The surface covered by the binder was a largely hydrophobic patch, where a helix lay beside a strand and a loop, with a few charged side chains around the rim. It belonged to a predicted DNA modification methylase from Gammaproteobacteria, possibly a single domain of that protein. The binder was a nanobody. All structures and changes in binding described here were computed, and none was measured.

Target sequence: MPPYADLEVYSNNPNDLSNMDYDNFKKAYFEIIKKSCDMLKDNRFACFVVGEVRDKKGNYYNFVGDTIQAFLEAGLSYYNEMILVNVCGTMPMRAATPFKGSRKIGKVHQNVLVFVKGNPKIAAEYCGDVDVYIPNEDN

Starting nanobody: DVQLQASGGGSVQAGGSLRLSCVASQNIDIFMILGWYRQVPGSQRERVALILGSVTIYAGSVEGRFTISRDNAKNSIYLQMNNLKPEDSAVYYCRAMSPLSYWGQGTQVTVSS

This is the structural model for those sequences.
């Protein structure tokens, strides 16, 4: 029995498949994030790493924004953001053509989103102690 | 750029069990939603089970009978299907979402009464 016999059924309009996939993803995403947040104890942080993704037309889906919205709708507050910077590698060589042609910027990062359920000071106490130092800038 | 390869389908009598497996070509990020979907000819794919981290969601028709799990060391997703019913007959697809969807090829499950 061919494993691909049903591919044609989901493609009533091939030009709309990626948007339908994202919309279906968003529904699932909001559901499972809500369940995850409900299981989180009060006065705790939630940390989620996301990066933007472009649709077929080259526009961002606004996946970072949708992620923030999912946590807000689940009753959490948006508390911190951090940028995880990846190793650039050959990005300088590959970035020029997209920028010249369409002003796309090479993406070498992800967003680290931090939300809090309840009181952030109490949540911080559950994270334990930290050491804080200022690195020597001449290194 | 994630490739998924599903396996474990087959024929079984009602009340039986099957375990589906899906192997990813790359490490599966803990922030990806992983899932199993199924499709009967002439219908849209329907969600069967999702997992994000350790949190799971099931379709009402399979809750209590099916269990989704993941093995990050093997880059694998599983669906344990117990107490199978004829209405569970379908082509089953694994999916990884981040938010782009990566689909495995289908694996046929046939449950005879």
């Amino acid at each position: 029995m061919p494993p691909y016999a049903d591919l044609e059924v989901y493609s009533n309009n091939p030009n709309d498949l990626s948007n339908m996939d994202y919309d279906n993803f968003k529904k699932a995403y909001f559901e499972i994030i809500k369940k995850s947040c409900d299981m989180l104890k009060d006065n705790r942080f939630a940390c989620f790493v996301v990066g933007e993704v472009r649709d077929k037309k080259g526009n961002y889906y606004n996946f970072v924004g949708d992620t923030i919205q999912a946590f807000l709708e689940a009753g959490l507050s948006y508390y911190n953001e951090m940028i995880l910077v990846n190793v650039c590698g050959t990005m300088p060589m590959r970035a020029a053509t997209p920028f010249k042609g369409s002003r796309k910027i090479g993406k070498v990062h992800q967003n680290v989103l931090v939300f809090v359920k309840g009181n952030p000071k109490i949540a911080a106490e559950y994270c334990g102690d930290v050491d804080v130092y200022i690195p020597n800038e001449d290194n | 750029d994630v490739q998924l390869q599903a396996s474990g389908g087959g024929s079984v009598q009602a009340g039986g069990s099957l375990r589906l497996s899906c192997v990813a070509s790359q490490n599966i990020d803990i922030f990806m939603i992983l899932g199993w979907y199924r499709q009967v000819p002439g219908s849209q794919r329907e969600r069967v089970a999702l997992i994000l981290g350790s949190v799971t969601i099931y379709a009402g028709s399979v809750e209590g009978r099916f269990t989704i799990s993941r093995d990050n060391a093997k880059n694998s997703i599983y669906l344990q299907m117990n107490n199978l019913k004829p209405e569970d007959s379908a082509v089953y697809y694994c999916r990884a979402m981040s938010p782009l969807s990566y689909w495995g090829q289908g694996t046929q499950v046939t449950v005879s009464s």

Residues are numbered sequentially along each chain, without an antibody numbering scheme. Mutations always refer to the binder, and each variant was made from, and compared with, the template, meaning the best design up to that point.

At the start, the binder's CDR1 laid F31 and I33 on the patch. Its CDR2 covered the target helix around I32, and its CDR3 reached toward target F25 and V53. At the rim, binder R47 and R95 formed salt bridges with target E31 and D21, respectively.

V55H seemed to diminish predicted affinity sharply. In CDR2, the valine had rested against target I32, K35, S36 and M39. The variant could not be placed reliably on the target, so its contacts were unknown, but a larger, polar ring probably fitted poorly against this stretch of helix.

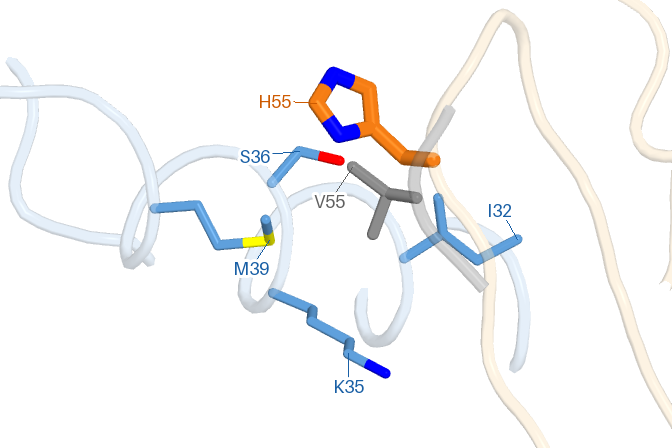
V55H beside target I32, K35, S36 and M39, with the old side chain gray, the new one orange and target residues blue. In every panel, a dashed line is a polar contact in that particular model; a bond that most other predictions lack is treated as absent in the text.

Versus the template, F31D+R95Y was predicted to bind far worse. Binder F31 had lain against target F48 and V49, while R95 had paired with target D21. No dependable pose emerged. Putting a charge on a nonpolar strand and removing a salt bridge could each have been costly.

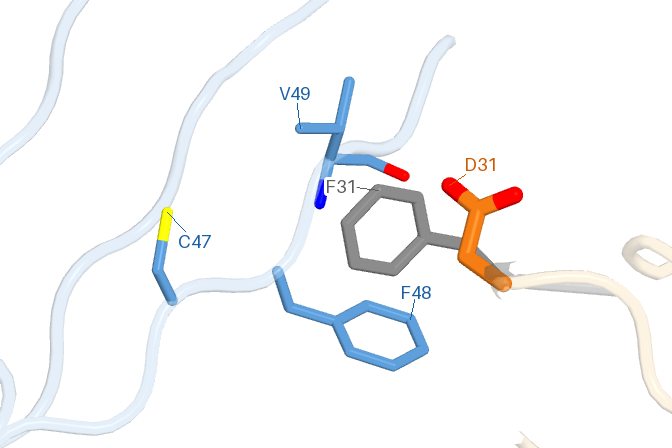
F31D, overlaid on the earlier pose, near target C47, F48 and V49.

The model suggested that I51F+P99N left affinity much lower than before. Binder I51 had only grazed target I32, whereas P99 in CDR3 had nestled among target Y22, F25, V53 and F63. The binding mode became uncertain. Asparagine offered neither the nonpolar ring nor the rigidity of proline, though the bulkier residue at 51 may also have interfered.

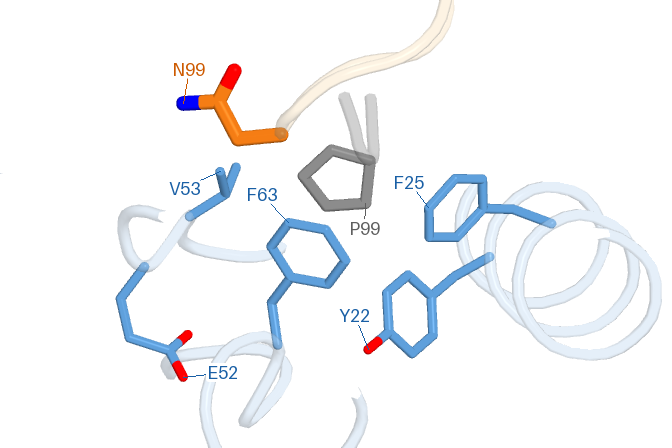
P99N, overlaid on the earlier pose, among target Y22, F25, V53 and F63.

When L52I+S101Y was introduced, modelled binding weakened greatly. Binder L52 had touched target I32 and F48, and S101 had sat at the edge of target D21. Again there was no trustworthy pose. Branching closer to the backbone at 52, or a large ring at 101, may have spoiled the fit.

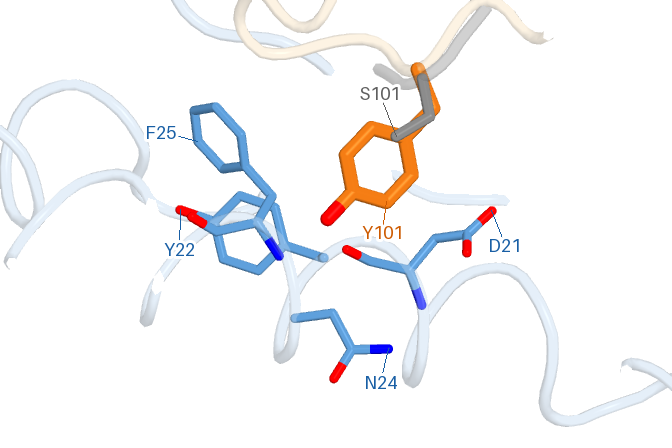
S101Y, overlaid on the earlier pose, near target D21, Y22, N24 and F25.

M32Y+I51L appeared to improve predicted binding. In CDR1, the methionine had made no lasting contact, but the tyrosine lay against target F48, V50 and F63. Position 51 still only brushed target I32. As the pose shifted, binder I33 gained target A28, and binder F31 let go of target F48 and V49. An aromatic ring among aromatic neighbours was a plausible source of the gain, although the pair did not isolate it. This variant became the template.

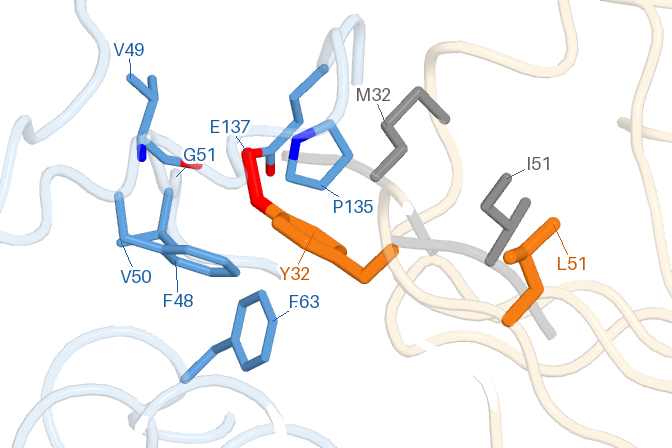
M32Y+I51L, with target residues including F48, V50 and F63.

D29S+I57V seemed to reduce computed affinity. Binder position 29 had no stable contact with either side chain. In CDR2, I57 had spanned target E31, I32 and K35, while the shorter valine reached only I32. Lost packing along the helix was the likelier explanation, and the template was retained.

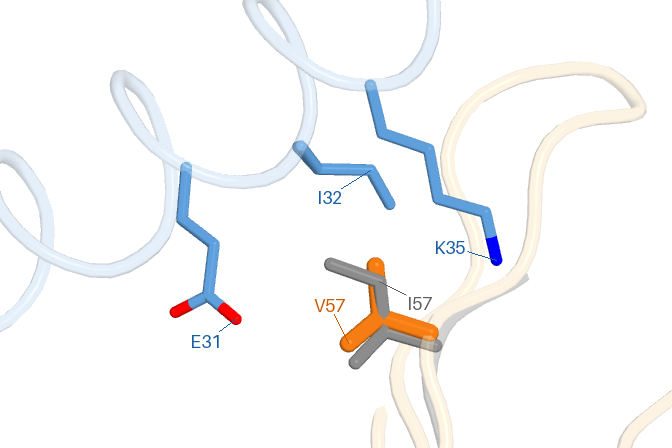
I57V against target E31, I32 and K35.

Compared with the template, D29S+G53N was expected to bind better. Neither binder position had held a steady contact before. In a shifted pose, S29 grazed target N136, and N53 in CDR2 grazed target F48, Y133 and I134. Such light contacts did not explain the gain well, and a change in loop shape may have contributed. Both mutations were carried forward.

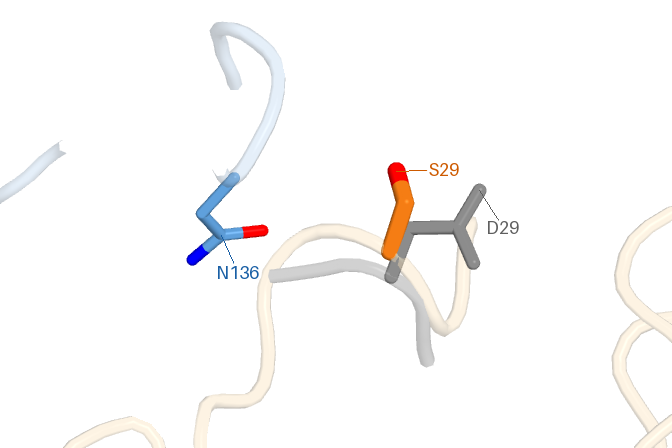
D29S beside target N136.

The model suggested that S29A left affinity about where it was. The alanine lost the faint contact with target N136, implying that the serine hydroxyl added little. The template kept its serine.

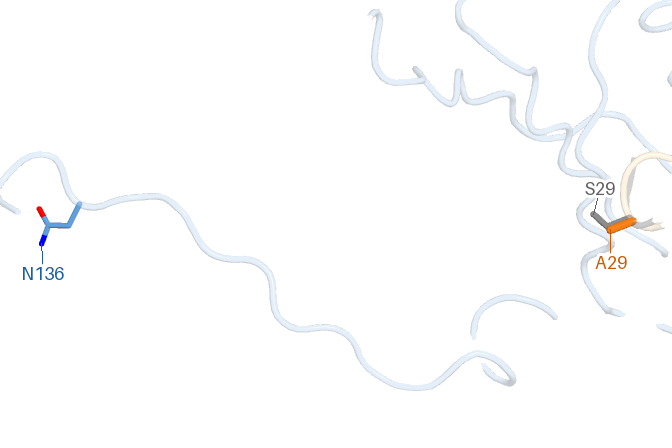
S29A beside target N136.

With L52M introduced, predicted binding improved. The leucine had touched target I32 and F48. The methionine kept both and, with a shift in pose, also reached target Y29 and I33. Its longer, unbranched side chain probably threaded further between helix and strand. As a lone mutation, it could be credited with the gain, and it entered the template.

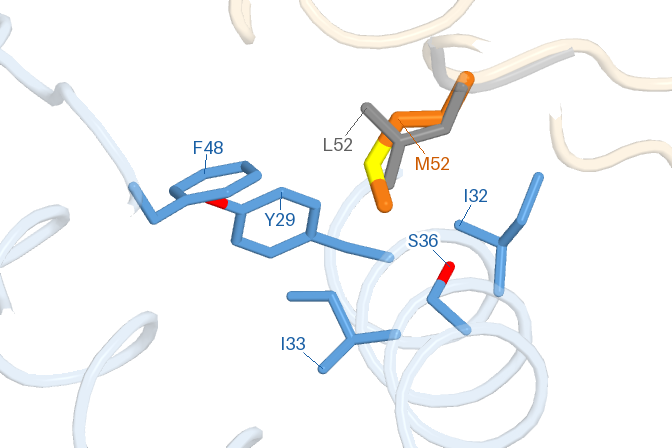
L52M among target Y29, I32, I33, S36 and F48.

Y32F+P99M appeared to impair modelled binding severely. Binder Y32, by now touching target F25, F48, V50 and F63, kept only F25 and F63 as phenylalanine. Methionine at 99 traded target F25 for Y61. The pose moved, and binder I33, M52 and V55 each lost some packing on the helix. Either mutation could have unseated the interface.

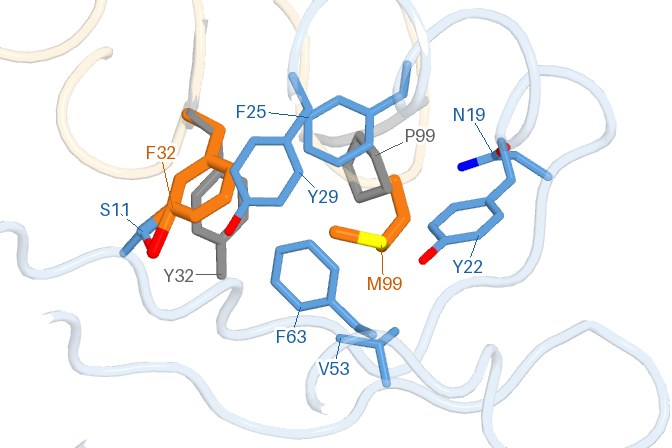
P99M+Y32F, with the old binder overlaid on the new pose, near target Y22, F25, Y29, V53 and F63.

V55I+T56V seemed to cut predicted affinity steeply. The isoleucine touched the same target residues as the valine had, and binder position 56 kept its backbone hydrogen bond to target K35. The pose shifted, however, and binder R95 lost a hydrogen bond that it made to target Y4 in the template. The local contacts did not account for so large a drop.

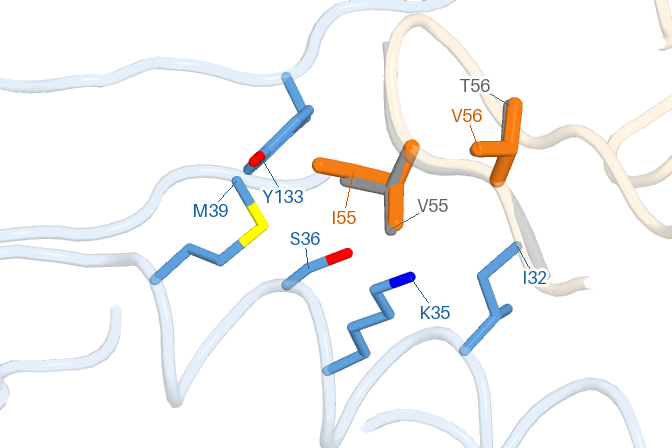
V55I+T56V near target I32, K35, S36 and M39.

Versus the template, L50D+L100F was computed to bind far worse. Binder L50 had packed against target A28, but the aspartate only skimmed A28 and I32. In CDR3, phenylalanine at 100 added target V53 to the existing contact with Y61. In the altered pose, binder Y32 lost target F25, M52 lost target Y29, and R95 lost target Y4. A carboxylate facing a nonpolar helix was a likely liability, though it was not tested alone.

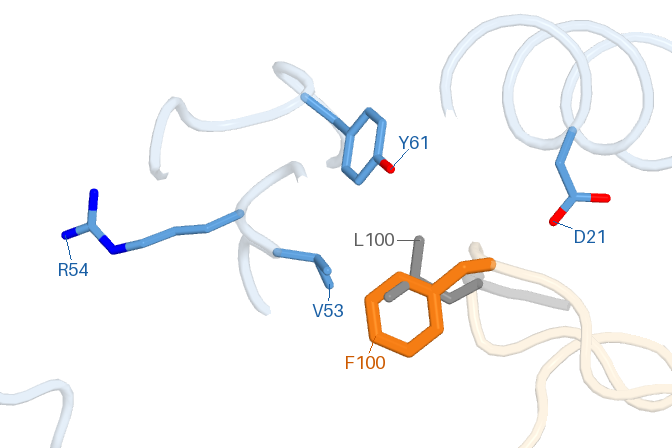
L100F, with the old binder overlaid on the new pose, near target D21, V53, R54 and Y61.

The model suggested that M52L+V55A left affinity lower than before. Leucine at 52 kept target Y29 and I32 but gave up I33 and F48, and alanine at 55 retained only target S36. The binder shifted, and its R95 lost hydrogen bonds to target Y4 and N24. Both side chains had been shortened, which probably left the helix less well covered.

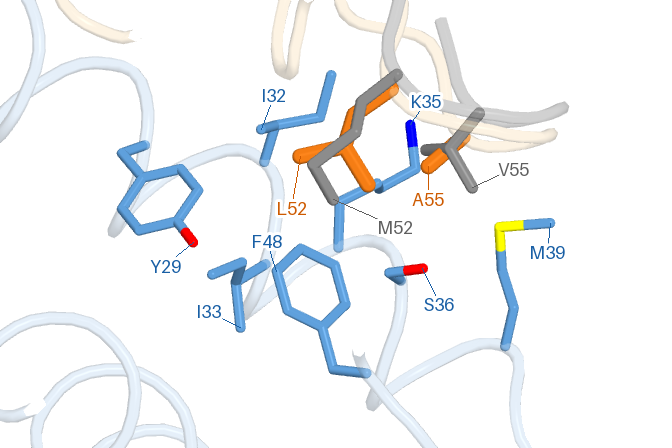
M52L+V55A along target Y29, I32, I33, K35, S36, M39 and F48.

When Y32Q+L100F was introduced, expected binding weakened markedly. The glutamine held target F25 and F63 but no longer reached F48 or V50. Phenylalanine at 100 touched target Y61 just as leucine had, and binder R95 lost its bond to target Y4. A polar amide seemed a poor substitute for a ring here, but L100F had now appeared in two large losses and could have shared the blame.

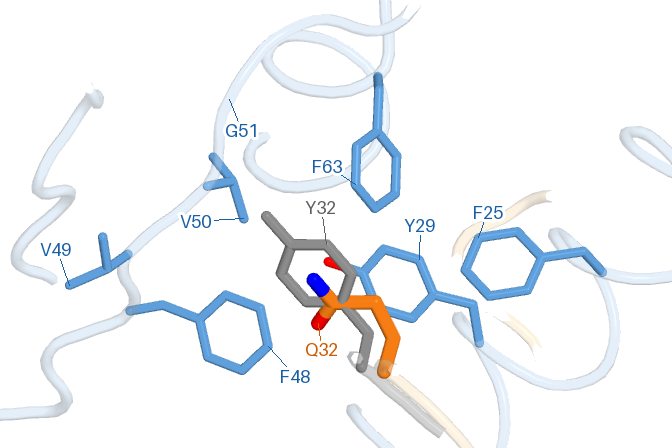
Y32Q among target F25, F48, V50 and F63.

Y32F+R95L appeared to harm predicted binding badly. In a shifted pose, phenylalanine at 32 kept target F48, V50 and F63 and lost F25. The change at 95 was more drastic: arginine had formed a salt bridge with target D21 and hydrogen bonds with Y4 and N24, while leucine made no steady contact. Losing that polar network probably mattered, and the role of the tyrosine hydroxyl remained unresolved.

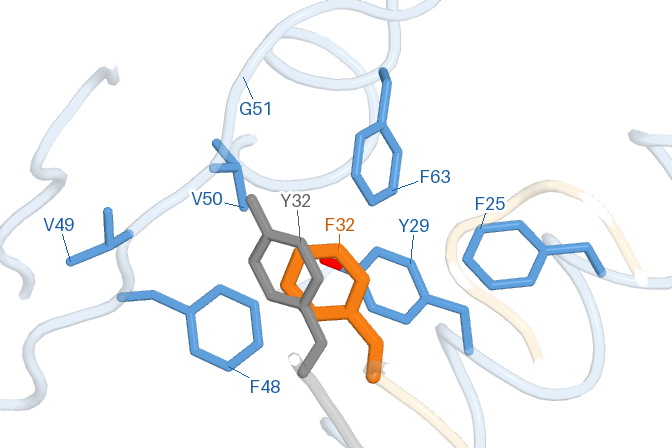
Y32F among target F25, F48, V50 and F63.

Y32V+S98T seemed to diminish modelled affinity. The small valine touched target F25, Y29 and F63 but fell short of F48 and V50. Binder position 98 only grazed target V53, before and after. As the pose moved, binder I33 lost target I32, R95 lost target Y4, and S101 lost a backbone hydrogen bond to target D21. Reduced reach at 32 was the more evident cause.

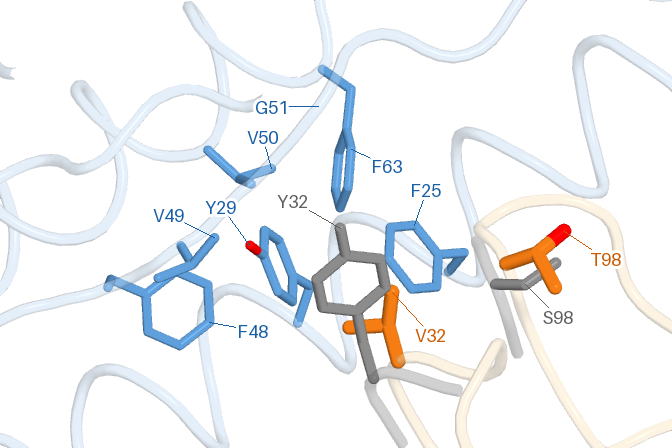
Y32V+S98T, with target residues including F25, Y29, F48, V50 and F63.

Against the template, Y32M was predicted to bind worse. The methionine touched target Y29, F48 and F63 but lost F25 and V50. With the shift in pose, binder I33 lost target F25 and A28, and M52 lost target Y29. This single reversion isolated the value of the tyrosine, whose broad, rigid ring apparently helped to seat its neighbours as well.

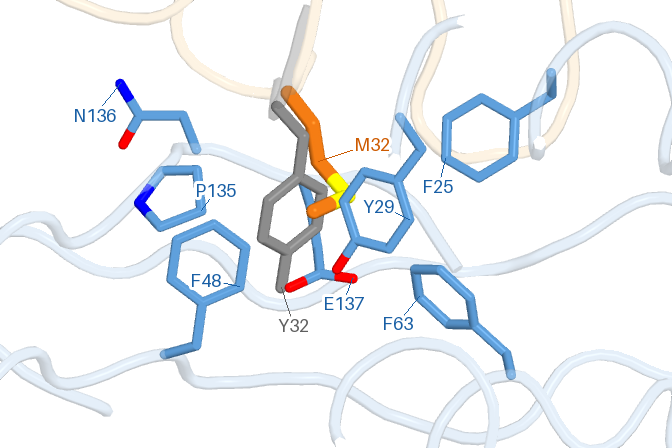
Y32M among target F25, Y29, F48 and F63.

The model suggested that I28L+Y32M also lowered affinity. Binder position 28 stayed off the target with either side chain, and M32 made the same contacts as in the single mutant. The pose shifted, with binder I33 losing target A28, M52 losing target Y29, and R95 losing target Y4. Nothing indicated that I28L compensated for the missing ring.

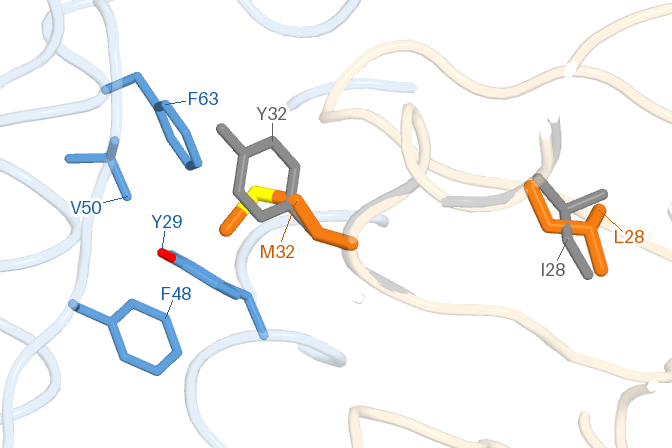
I28L+Y32M, with the old binder overlaid on the new pose, near target Y29, F48, V50 and F63.

The best design overall was therefore the template carrying D29S+M32Y+I51L+L52M+G53N. It was predicted to bind far better than the starting nanobody, and its interface was modelled with confidence.

Final nanobody: DVQLQASGGGSVQAGGSLRLSCVASQNISIFYILGWYRQVPGSQRERVALLMNSVTIYAGSVEGRFTISRDNAKNSIYLQMNNLKPEDSAVYYCRAMSPLSYWGQGTQVTVSS

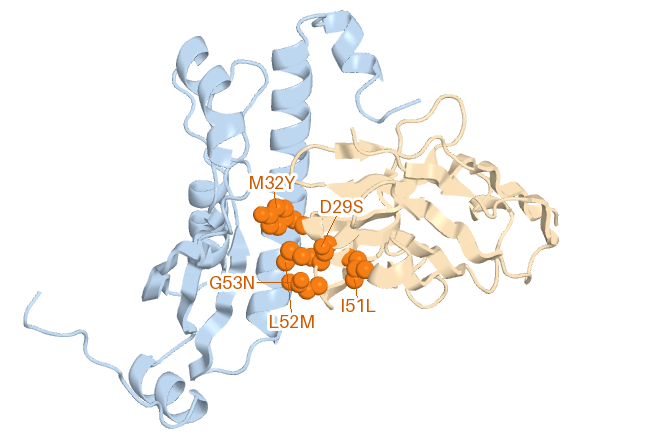
The final complex, with the target pale blue, the binder pale orange and the side chains that differ from the start as orange spheres.

For this target, the predictions favored a closely fitted nonpolar centre. Single mutations supported tyrosine at binder position 32, against target F25, F48, V50 and F63, and methionine at 52, between the target helix and F48. They also favored valine over histidine at 55. Binder I33, L50 and I57 completed the cover of the helix, and P99 sat among target Y22, F25, V53 and F63. At the rim, the favored design paired binder R95 with target D21, Y4 and N24, and binder R47 with target E31, while binder T56 and S101 hydrogen-bonded to target K35 and D21, respectively. Binder position 29 accepted serine or alanine.

The predictions argued against giving up the tyrosine at 32 or returning to leucine at 52. On the weaker evidence of paired mutations, they also disfavored acidic side chains facing the hydrophobic patch, shorter ones at 55 and 57, phenylalanine at 100, and replacement of R95 or P99. Greater size or hydrophobicity alone was no guide, since the favored side chains were those that reached their partners while leaving the rest of the interface seated.